# Tuning a nanobody against a MerR-type domain

The target is a MerR-type helix-turn-helix protein from Actinomycetes, possibly just one domain of it. The binding site spans several helices and adjoining loops, mixing arginines with polar and hydrophobic surface.

Target sequence: MRIGEFARRTGVSERALRYYEEQGLLTPERRPSGYRVYGDADVAAVRRIRILLGAGLNTAQILEILPCIVDEDGWLTPDCPELVEALREQRARIDSAIGELESTRANLDTIIGREKAAVSRGTRPPS

Starting nanobody: QVQLQESGGGLVAAGGSLRLSCAASGNIDDFYLMGWYRQAPGKERELVASIFDDGTTNYADSVKGRFTISRDNAKNTVYLAMASLKPEDTAVYYCAASMAEFNPFLSGLANVLDYWGQGTQVTVSS

Predicted starting complex, target first:
């Protein structure tokens, strides 16, 4: 299939597909006329790229770890220590972001708790 | 090869304004996201503002209401209008971009961006 149909089937823009090829993440076949032809292997490759981008890896990181990935039961299985380390580093970045959100929630809980403490001291007695 | 070039940094008094520009050049059709990140001495690089290909914007809480990200009709140049500047805004400001369609909720993580400029210094004196 050509890039337009492939973009529709994968849910990825033509811009992103050309970028993935430029970065070495996709290698679609070319006809003698020069236009790109995509097949089922390319659908699977885009699926893997999207999972890894969804986990917050950039295209340079994905390119380095692709040889270490096996597709099993619709999910990705890391096959080397370098991939596992990269995934752990990304997990740590996400953990830090979660910690900041938890701090924000704790600040709100403190503010809400001050209202409850004021009510309990009789500033607004229950009826 | 994509190159990002920042301009418009400098020294400004507290309460002042600056406008940063970032021009993208090279082999690029368009970008999924372009944005501004900053790094103060001894701190990690943090999101300031970003703009997606659909025009959606995102701002750090610390700059909301003071900074405005925009792009021109060419789509390969973005601006950061910075008003009511504070000494705490002192940092190196980096332009960053990606053409990969990553999870948009991760735009606050600097590692998701594929391309980075060299940075422009913004110094806000008290």
């Amino acid at each position: 299939m050509r890039i337009g149909e492939f973009a529709r089937r994968t849910g990825v823009s033509e811009r992103a597909l050309r970028y993935y090829e430029e970065q070495g993440l996709l290698t679609p076949e070319r006809r003698p006329s020069g236009y790109r032809v995509y097949g089922d292997a390319d659908v699977a490759a885009v699926r893997r790229i999207r999972i890894l981008l969804g986990a917050g890896l950039n295209t340079a990181q994905i390119l380095e770890i692709l040889p270490c990935i096996v597709d099993e039961d619709g999910w990705l299985t890391p096959d080397c220590p370098e991939l596992v380390e990269a995934l752990r580093e990304q997990r740590a970045r996400i953990d830090s972001a979660i910690g900041e959100l938890e701090s924000t929630r704790a600040n709100l809980d403190t503010i809400i708790g001050r209202e409850k403490a004021a009510v309990s001291r009789g500033t607004r007695p229950p009826s | 090869q994509v190159q990002l070039q920042e301009s418009g940094g400098g020294l400004v008094a507290a309460g002042g304004s600056l406008r940063l520009s970032c021009a993208a050049s090279g082999n690029i059709d368009d970008f999924y996201l372009m944005g501004w990140y900053r790094q103060a001495p001894g701190k990690e690089r943090e999101l300031v503002a970003s703009i997606f290909d659909d025009g959606t914007t995102n701002y750090a809480d610390s700059v909301k209401g003071r900074f405005t990200i925009s792009r021109d009709n060419a789509k390969n140049t973005v601006y950061l209008a910075m008003a009511s500047l504070k000494p705490e805004d002192t940092a190196v400001y980096y332009c960053a971009a990606s053409m990969a369609e990553f999870n948009p909720f991760l735009s606050g993580l600097a590692n998701v961006l594929d391309y980075w400029g060299q940075g422009t210094q913004v110094t806000v004196s008290s």

Numbering is sequential along each chain, with no antibody scheme. All structures and outcomes here are computed, so experiments might show different effects. Each step mutates the nanobody and is compared with the baseline, the best design so far.

## Step 1

Q: Up, down or flat: how do M99R and V112P affect binding?

A: Sharply down, by prediction. In CDR3, Met99 rests on target Tyr19 and Val112 on target Gly56. The variant has no reliable pose; added charge or a constrained backbone may disturb these contacts.

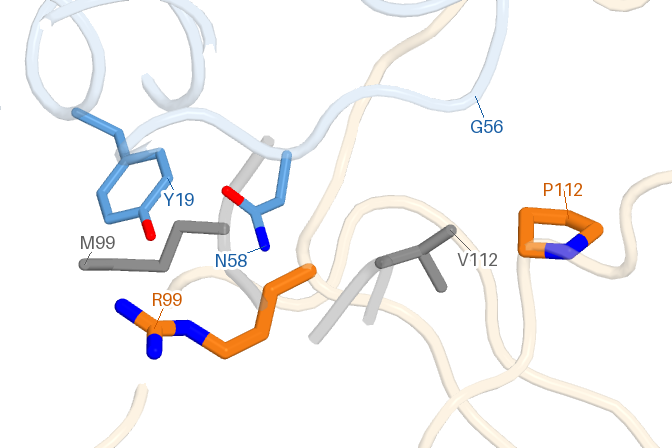
M99R and V112P near target Tyr19, Gly56 and Asn58, with old side chains gray, new ones orange and target residues blue. Dashes in these pictures mark polar contacts in a single prediction; the text goes by what most predictions agree on, which may be fewer bonds.

## Step 2

Q: Do E101K, V112R and Y115V make a weaker or stronger partner?

A: Much weaker, the model suggests, with no settled placement. Baseline Glu101 hydrogen-bonds to target Ser13 and salt-bridges to Arg15, which could repel lysine. Val112 and Tyr115, the latter touching target Tyr19, also change, so blame is uncertain.

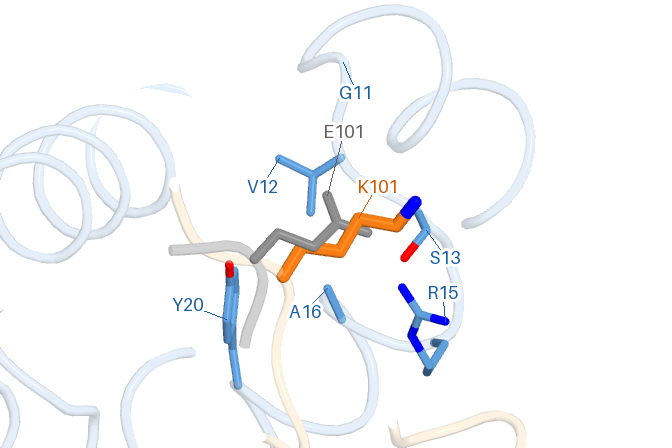
E101K overlaid on the baseline pose near target Ser13, Arg15 and Ala16.

## Step 3

Q: What do M99R, G108L and L113P do to the interaction?

A: They loosen it greatly in the prediction, leaving the pose uncertain. Arginine again replaces the methionine against target Tyr19. Gly108 and Leu113 make little contact, but replacing them could reshape CDR3.

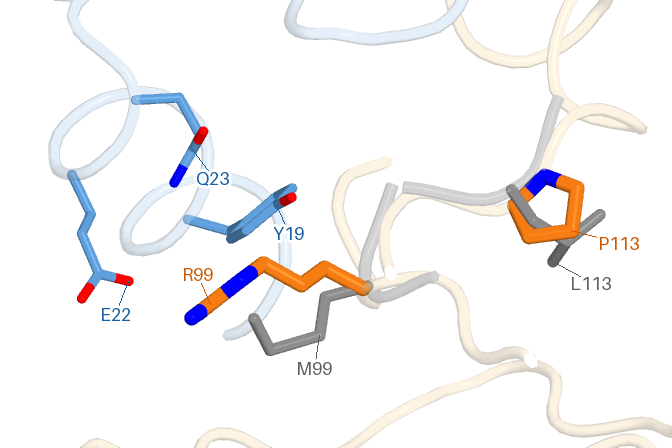
M99R and L113P overlaid on the baseline pose near target Tyr19, Glu22 and Gln23.

## Step 4

Q: Keep, cut or indifferent: F31I, Y32T and D114L?

A: Cut; predicted binding falls steeply, and no dependable pose emerges. CDR1's Phe31 and Tyr32 only graze target Arg15. The likelier cost is losing Asp114, whose hydrogen bonds to target Tyr19 and Thr59 leucine cannot supply.

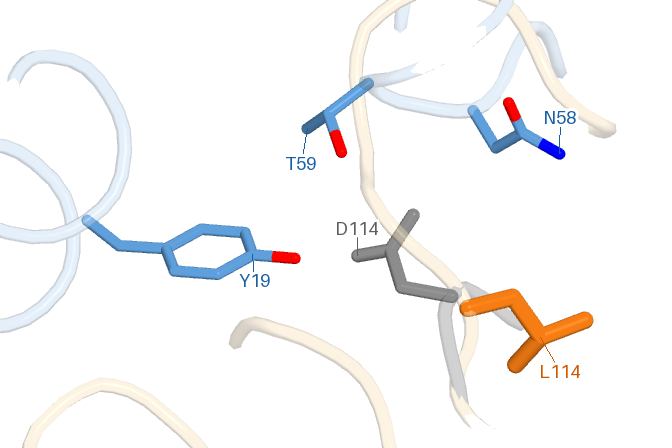
D114L overlaid on the baseline pose near target Tyr19, Asn58 and Thr59.

## Step 5

Q: True or false: M99W with F102M strengthens binding.

A: False; modelled binding weakens. Met99 lies against target Tyr19, while Phe102 brushes target Leu53. Tryptophan may be too bulky, but without a trustworthy pose the cause stays open.

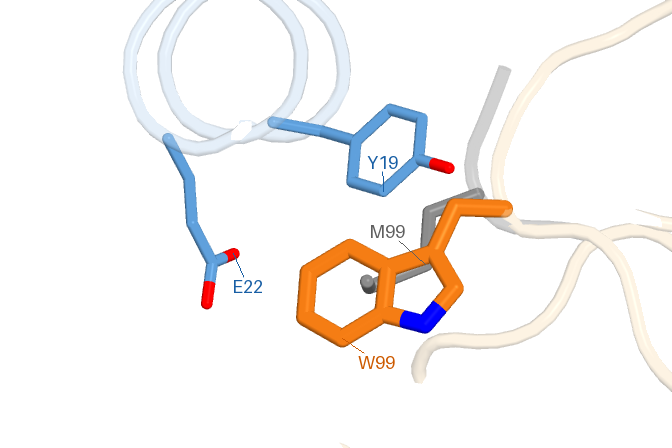
M99W near target Tyr19 and Glu22.

## Step 6

Q: Does binding go up, down or stay flat with D30S, M99Y and L109F?

A: Up, as computed, and all three enter the baseline. Leu109 touches target Arg93, whereas Phe109 also reaches Ile94 and Ala97. Tyr99 keeps methionine's contact with target Tyr19 and adds Arg15. Ser30's backbone hydrogen-bonds to that arginine, which Asp30 only skims. The broader aromatic faces plausibly help, though no mutation is isolated.

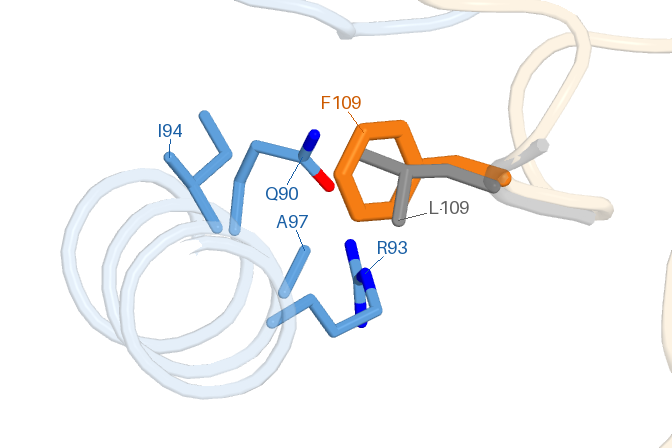
L109F beside target Gln90, Arg93, Ile94 and Ala97.

## Step 7

Q: Is the S30A, Y32S variant a weaker or stronger partner?

A: Weaker, the prediction says. Ala30 preserves the backbone bond to target Arg15, and Ser32 hydrogen-bonds to that arginine where tyrosine hardly touches it. However, nanobody Glu101 loses its salt bridge to Arg15, perhaps a poor exchange.

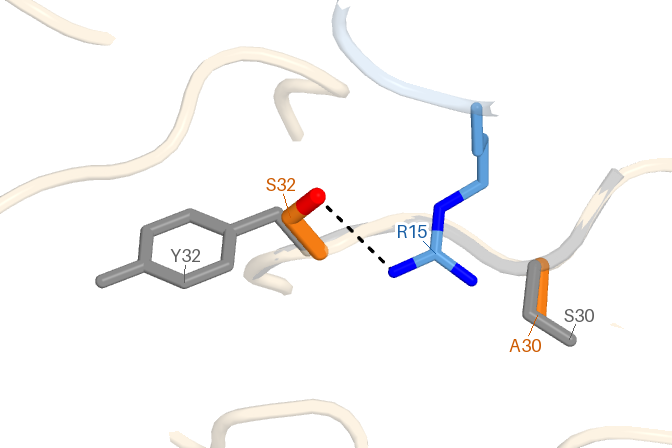
S30A and Y32S beside target Arg15.

## Step 8

Q: What happens to the interaction with V112H and D114V?

A: It is predicted to loosen drastically, with no clear pose. Valine cannot make Asp114's hydrogen bonds to target Tyr19 and Thr59, and histidine may fit poorly where Val112 meets target Gly56.

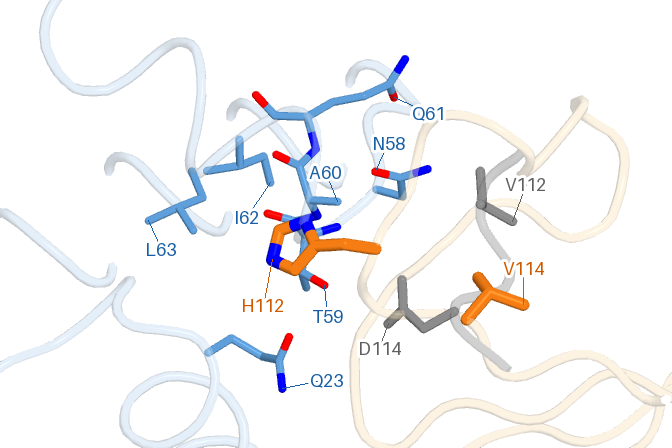
V112H and D114V overlaid on the baseline pose near target Asn58, Thr59 and Gln61.

## Step 9

Q: What is the call on N103P and S107A: keep, cut or indifferent?

A: Keep both; computed binding improves. Asn103 has no stable contact in this baseline, while Pro103 sits against target Gly54 and may stiffen CDR3. Position 107 makes no lasting contact either way. Elsewhere, nanobody Asp114 gains packing on target Thr59, and Leu106 leaves target Gly56.

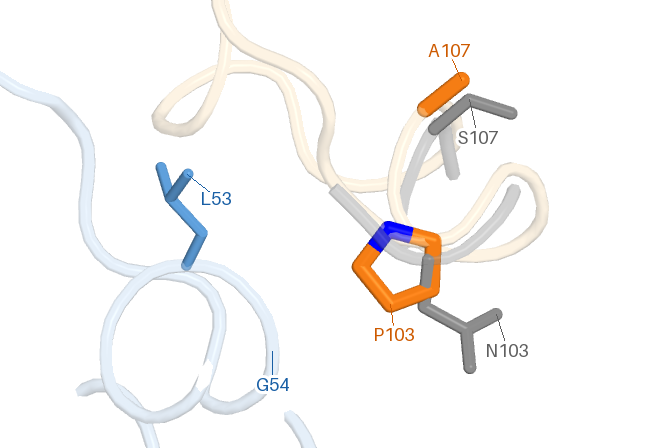
N103P and S107A with target Leu53 and Gly54.

## Step 10

Q: True or false: D29H, S30A and N111Y strengthen binding.

A: False; predicted binding is far weaker. His29 lacks aspartate's salt bridge to target Arg18, while Ala30 keeps its backbone bond. Tyr111 leans on target Gln90 and Arg93 but loses asparagine's hydrogen bond to the Gly56 backbone. Nanobody Phe109 also loses target Arg93, possibly crowded out by the ring.

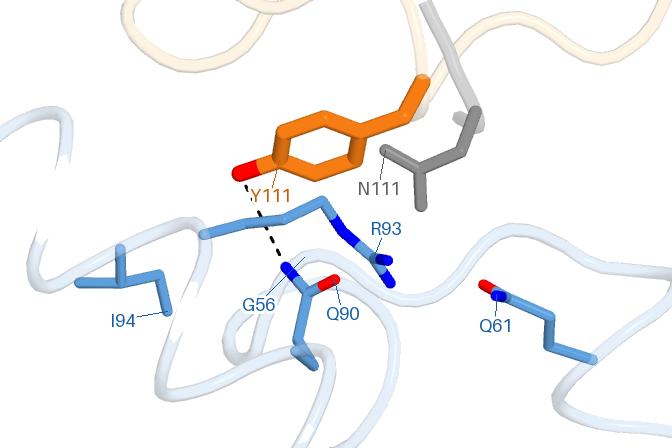
N111Y near target Gly56, Gln90 and Arg93.

## Step 11

Q: Up, down or flat with F31V, A100S and D114K?

A: Far down in the model, which cannot place the variant reliably. Lysine reverses the charge where Asp114 bonds to target Tyr19 and Thr59, and serine adds polarity where Ala100 meets target Leu53. Either may hurt more than losing Phe31's glancing contact.

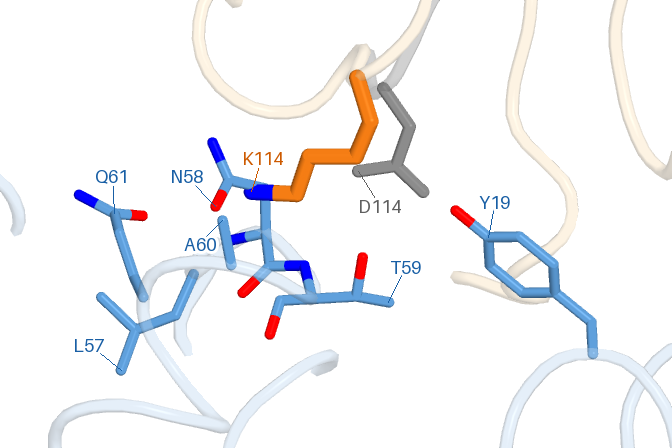
D114K overlaid on the baseline pose near target Tyr19, Asn58 and Thr59.

## Step 12

Q: Do L33V, G108I and A110P give a weaker or stronger partner?

A: Stronger, by prediction, so all three join the baseline. None of these positions touches the target consistently, before or after, so contacts do not explain the gain. Replacing glycine and adding proline might hold CDR3 in its binding shape.

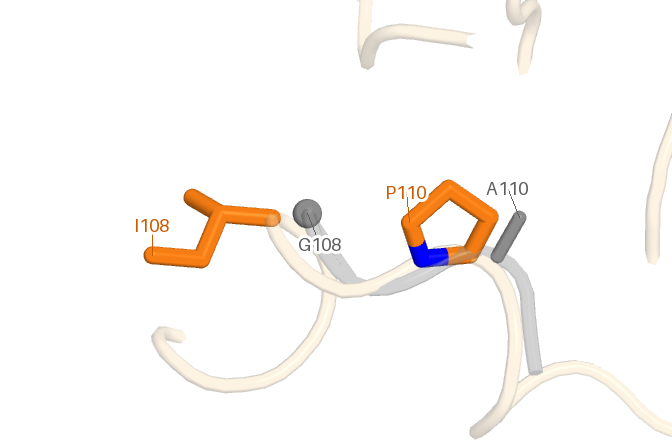
G108I and A110P, with no target residue close enough to draw.

## Step 13

Q: What do D29E, Y99H and N111Q do to the interaction?

A: They loosen it, as modelled. Glu29 loses the salt bridge to target Arg18, and His99 keeps target Tyr19 but loses Arg15. Gln111 retains the hydrogen bond to target Gln90 but drops those to Gly56 and Arg93. Similar chemistry apparently cannot replace the right shape.

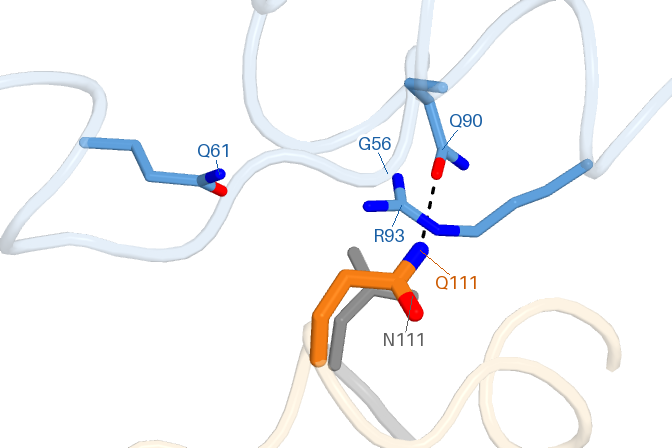
N111Q near target Gly56, Gln90 and Arg93.

## Step 14

Q: Keep, cut or indifferent: S30G and F31W?

A: Indifferent; predicted binding is about level, and the baseline stays. Gly30 maintains the backbone bond to target Arg15, which Trp31, like phenylalanine, only grazes. Nanobody Asp29 loses its contacts with target Arg15 and Arg18, suggesting that salt bridge is dispensable.

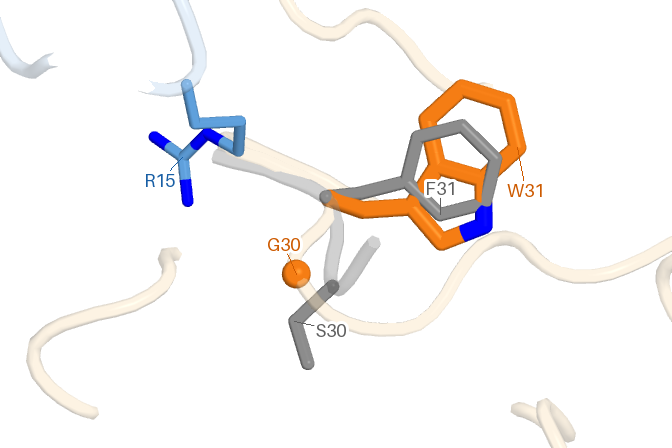
S30G and F31W beside target Arg15.

## Step 15

Q: True or false: F102Y, N111M and V112L strengthen binding.

A: False; computed binding drops heavily. Tyr102 adds target Asn58 to its Leu53 contact, and Leu112 spreads from target Gly56 onto Leu57 and Asn58. But Met111 forfeits hydrogen bonds to target Gly56, Gln90 and Arg93, and nanobody Asp114 loses part of its hold on target Thr59. Extra packing seemingly cannot compensate.

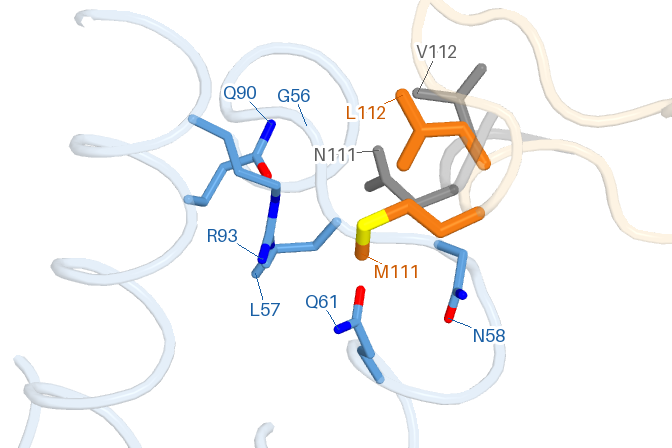
N111M and V112L near target Gly56, Asn58, Gln90 and Arg93.

## Step 16

Q: Up, down or flat: how do E101F and V112S affect binding?

A: Steeply down, the model predicts. Phe101 keeps the backbone bond to target Tyr20 and touches Arg50, but surrenders glutamate's contacts with Ser13, Arg15 and Ala16, probably the main cost. Ser112 swaps packing on target Gly56 for a hydrogen bond to its backbone.

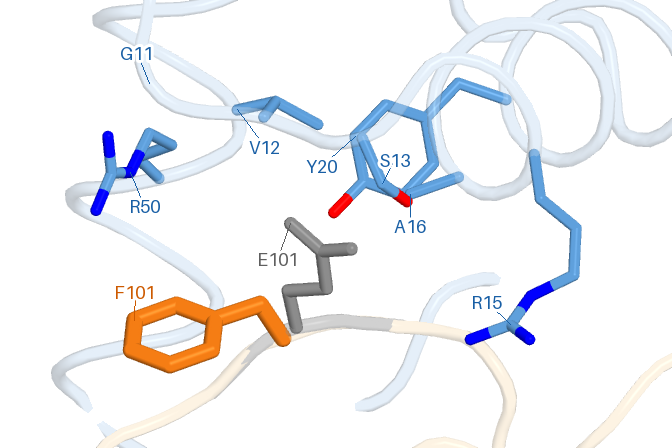
E101F near target Ser13, Arg15, Tyr20 and Arg50.

## What the target wants

The best design comes from step 12 and carries D30S, L33V, M99Y, N103P, S107A, G108I, L109F and A110P. It has a confidently modelled interface and far better predicted binding than the start.

Final nanobody: QVQLQESGGGLVAAGGSLRLSCAASGNIDSFYVMGWYRQAPGKERELVASIFDDGTTNYADSVKGRFTISRDNAKNTVYLAMASLKPEDTAVYYCAASYAEFPPFLAIFPNVLDYWGQGTQVTVSS

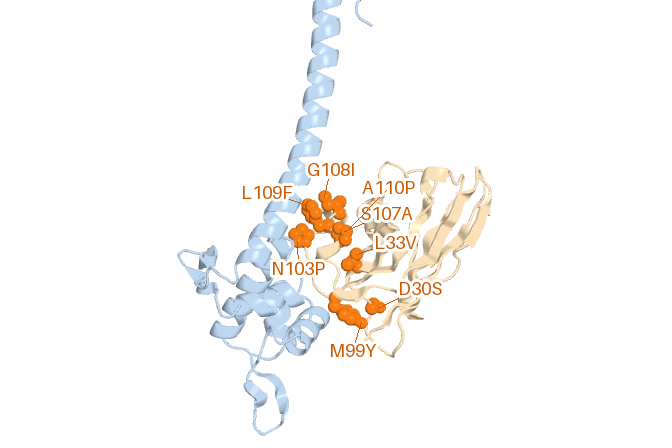
The final complex, target pale blue and nanobody pale orange, with side chains that differ from the start as orange spheres.

The predictions favor keeping CDR3's short polar and acidic anchors: Glu101 against target Ser13 and Arg15, Asn111 between target Gly56, Gln90 and Arg93, and Asp114 against target Tyr19 and Thr59. CDR2's Asp53 also pairs with target Arg15, though it is never varied.

Around these, the predictions favor aromatic packing: Tyr99 on target Arg15 and Tyr19, and Phe109 on target Arg93, Ile94 and Ala97. Compact nonpolar Ala100, Pro103 and Val112 suit the target's Leu53, Gly54 and Gly56 patch, and loop stiffening may help. CDR1 positions 30 and 31 look more tolerant.

They argue against positive charge at nanobody positions 99, 101 and 114, and against trading polar anchors for hydrophobic bulk. Every variant replacing Glu101, Asn111, Val112 or Asp114 fares worse, although mutations always come in groups, so individual roles remain inferences.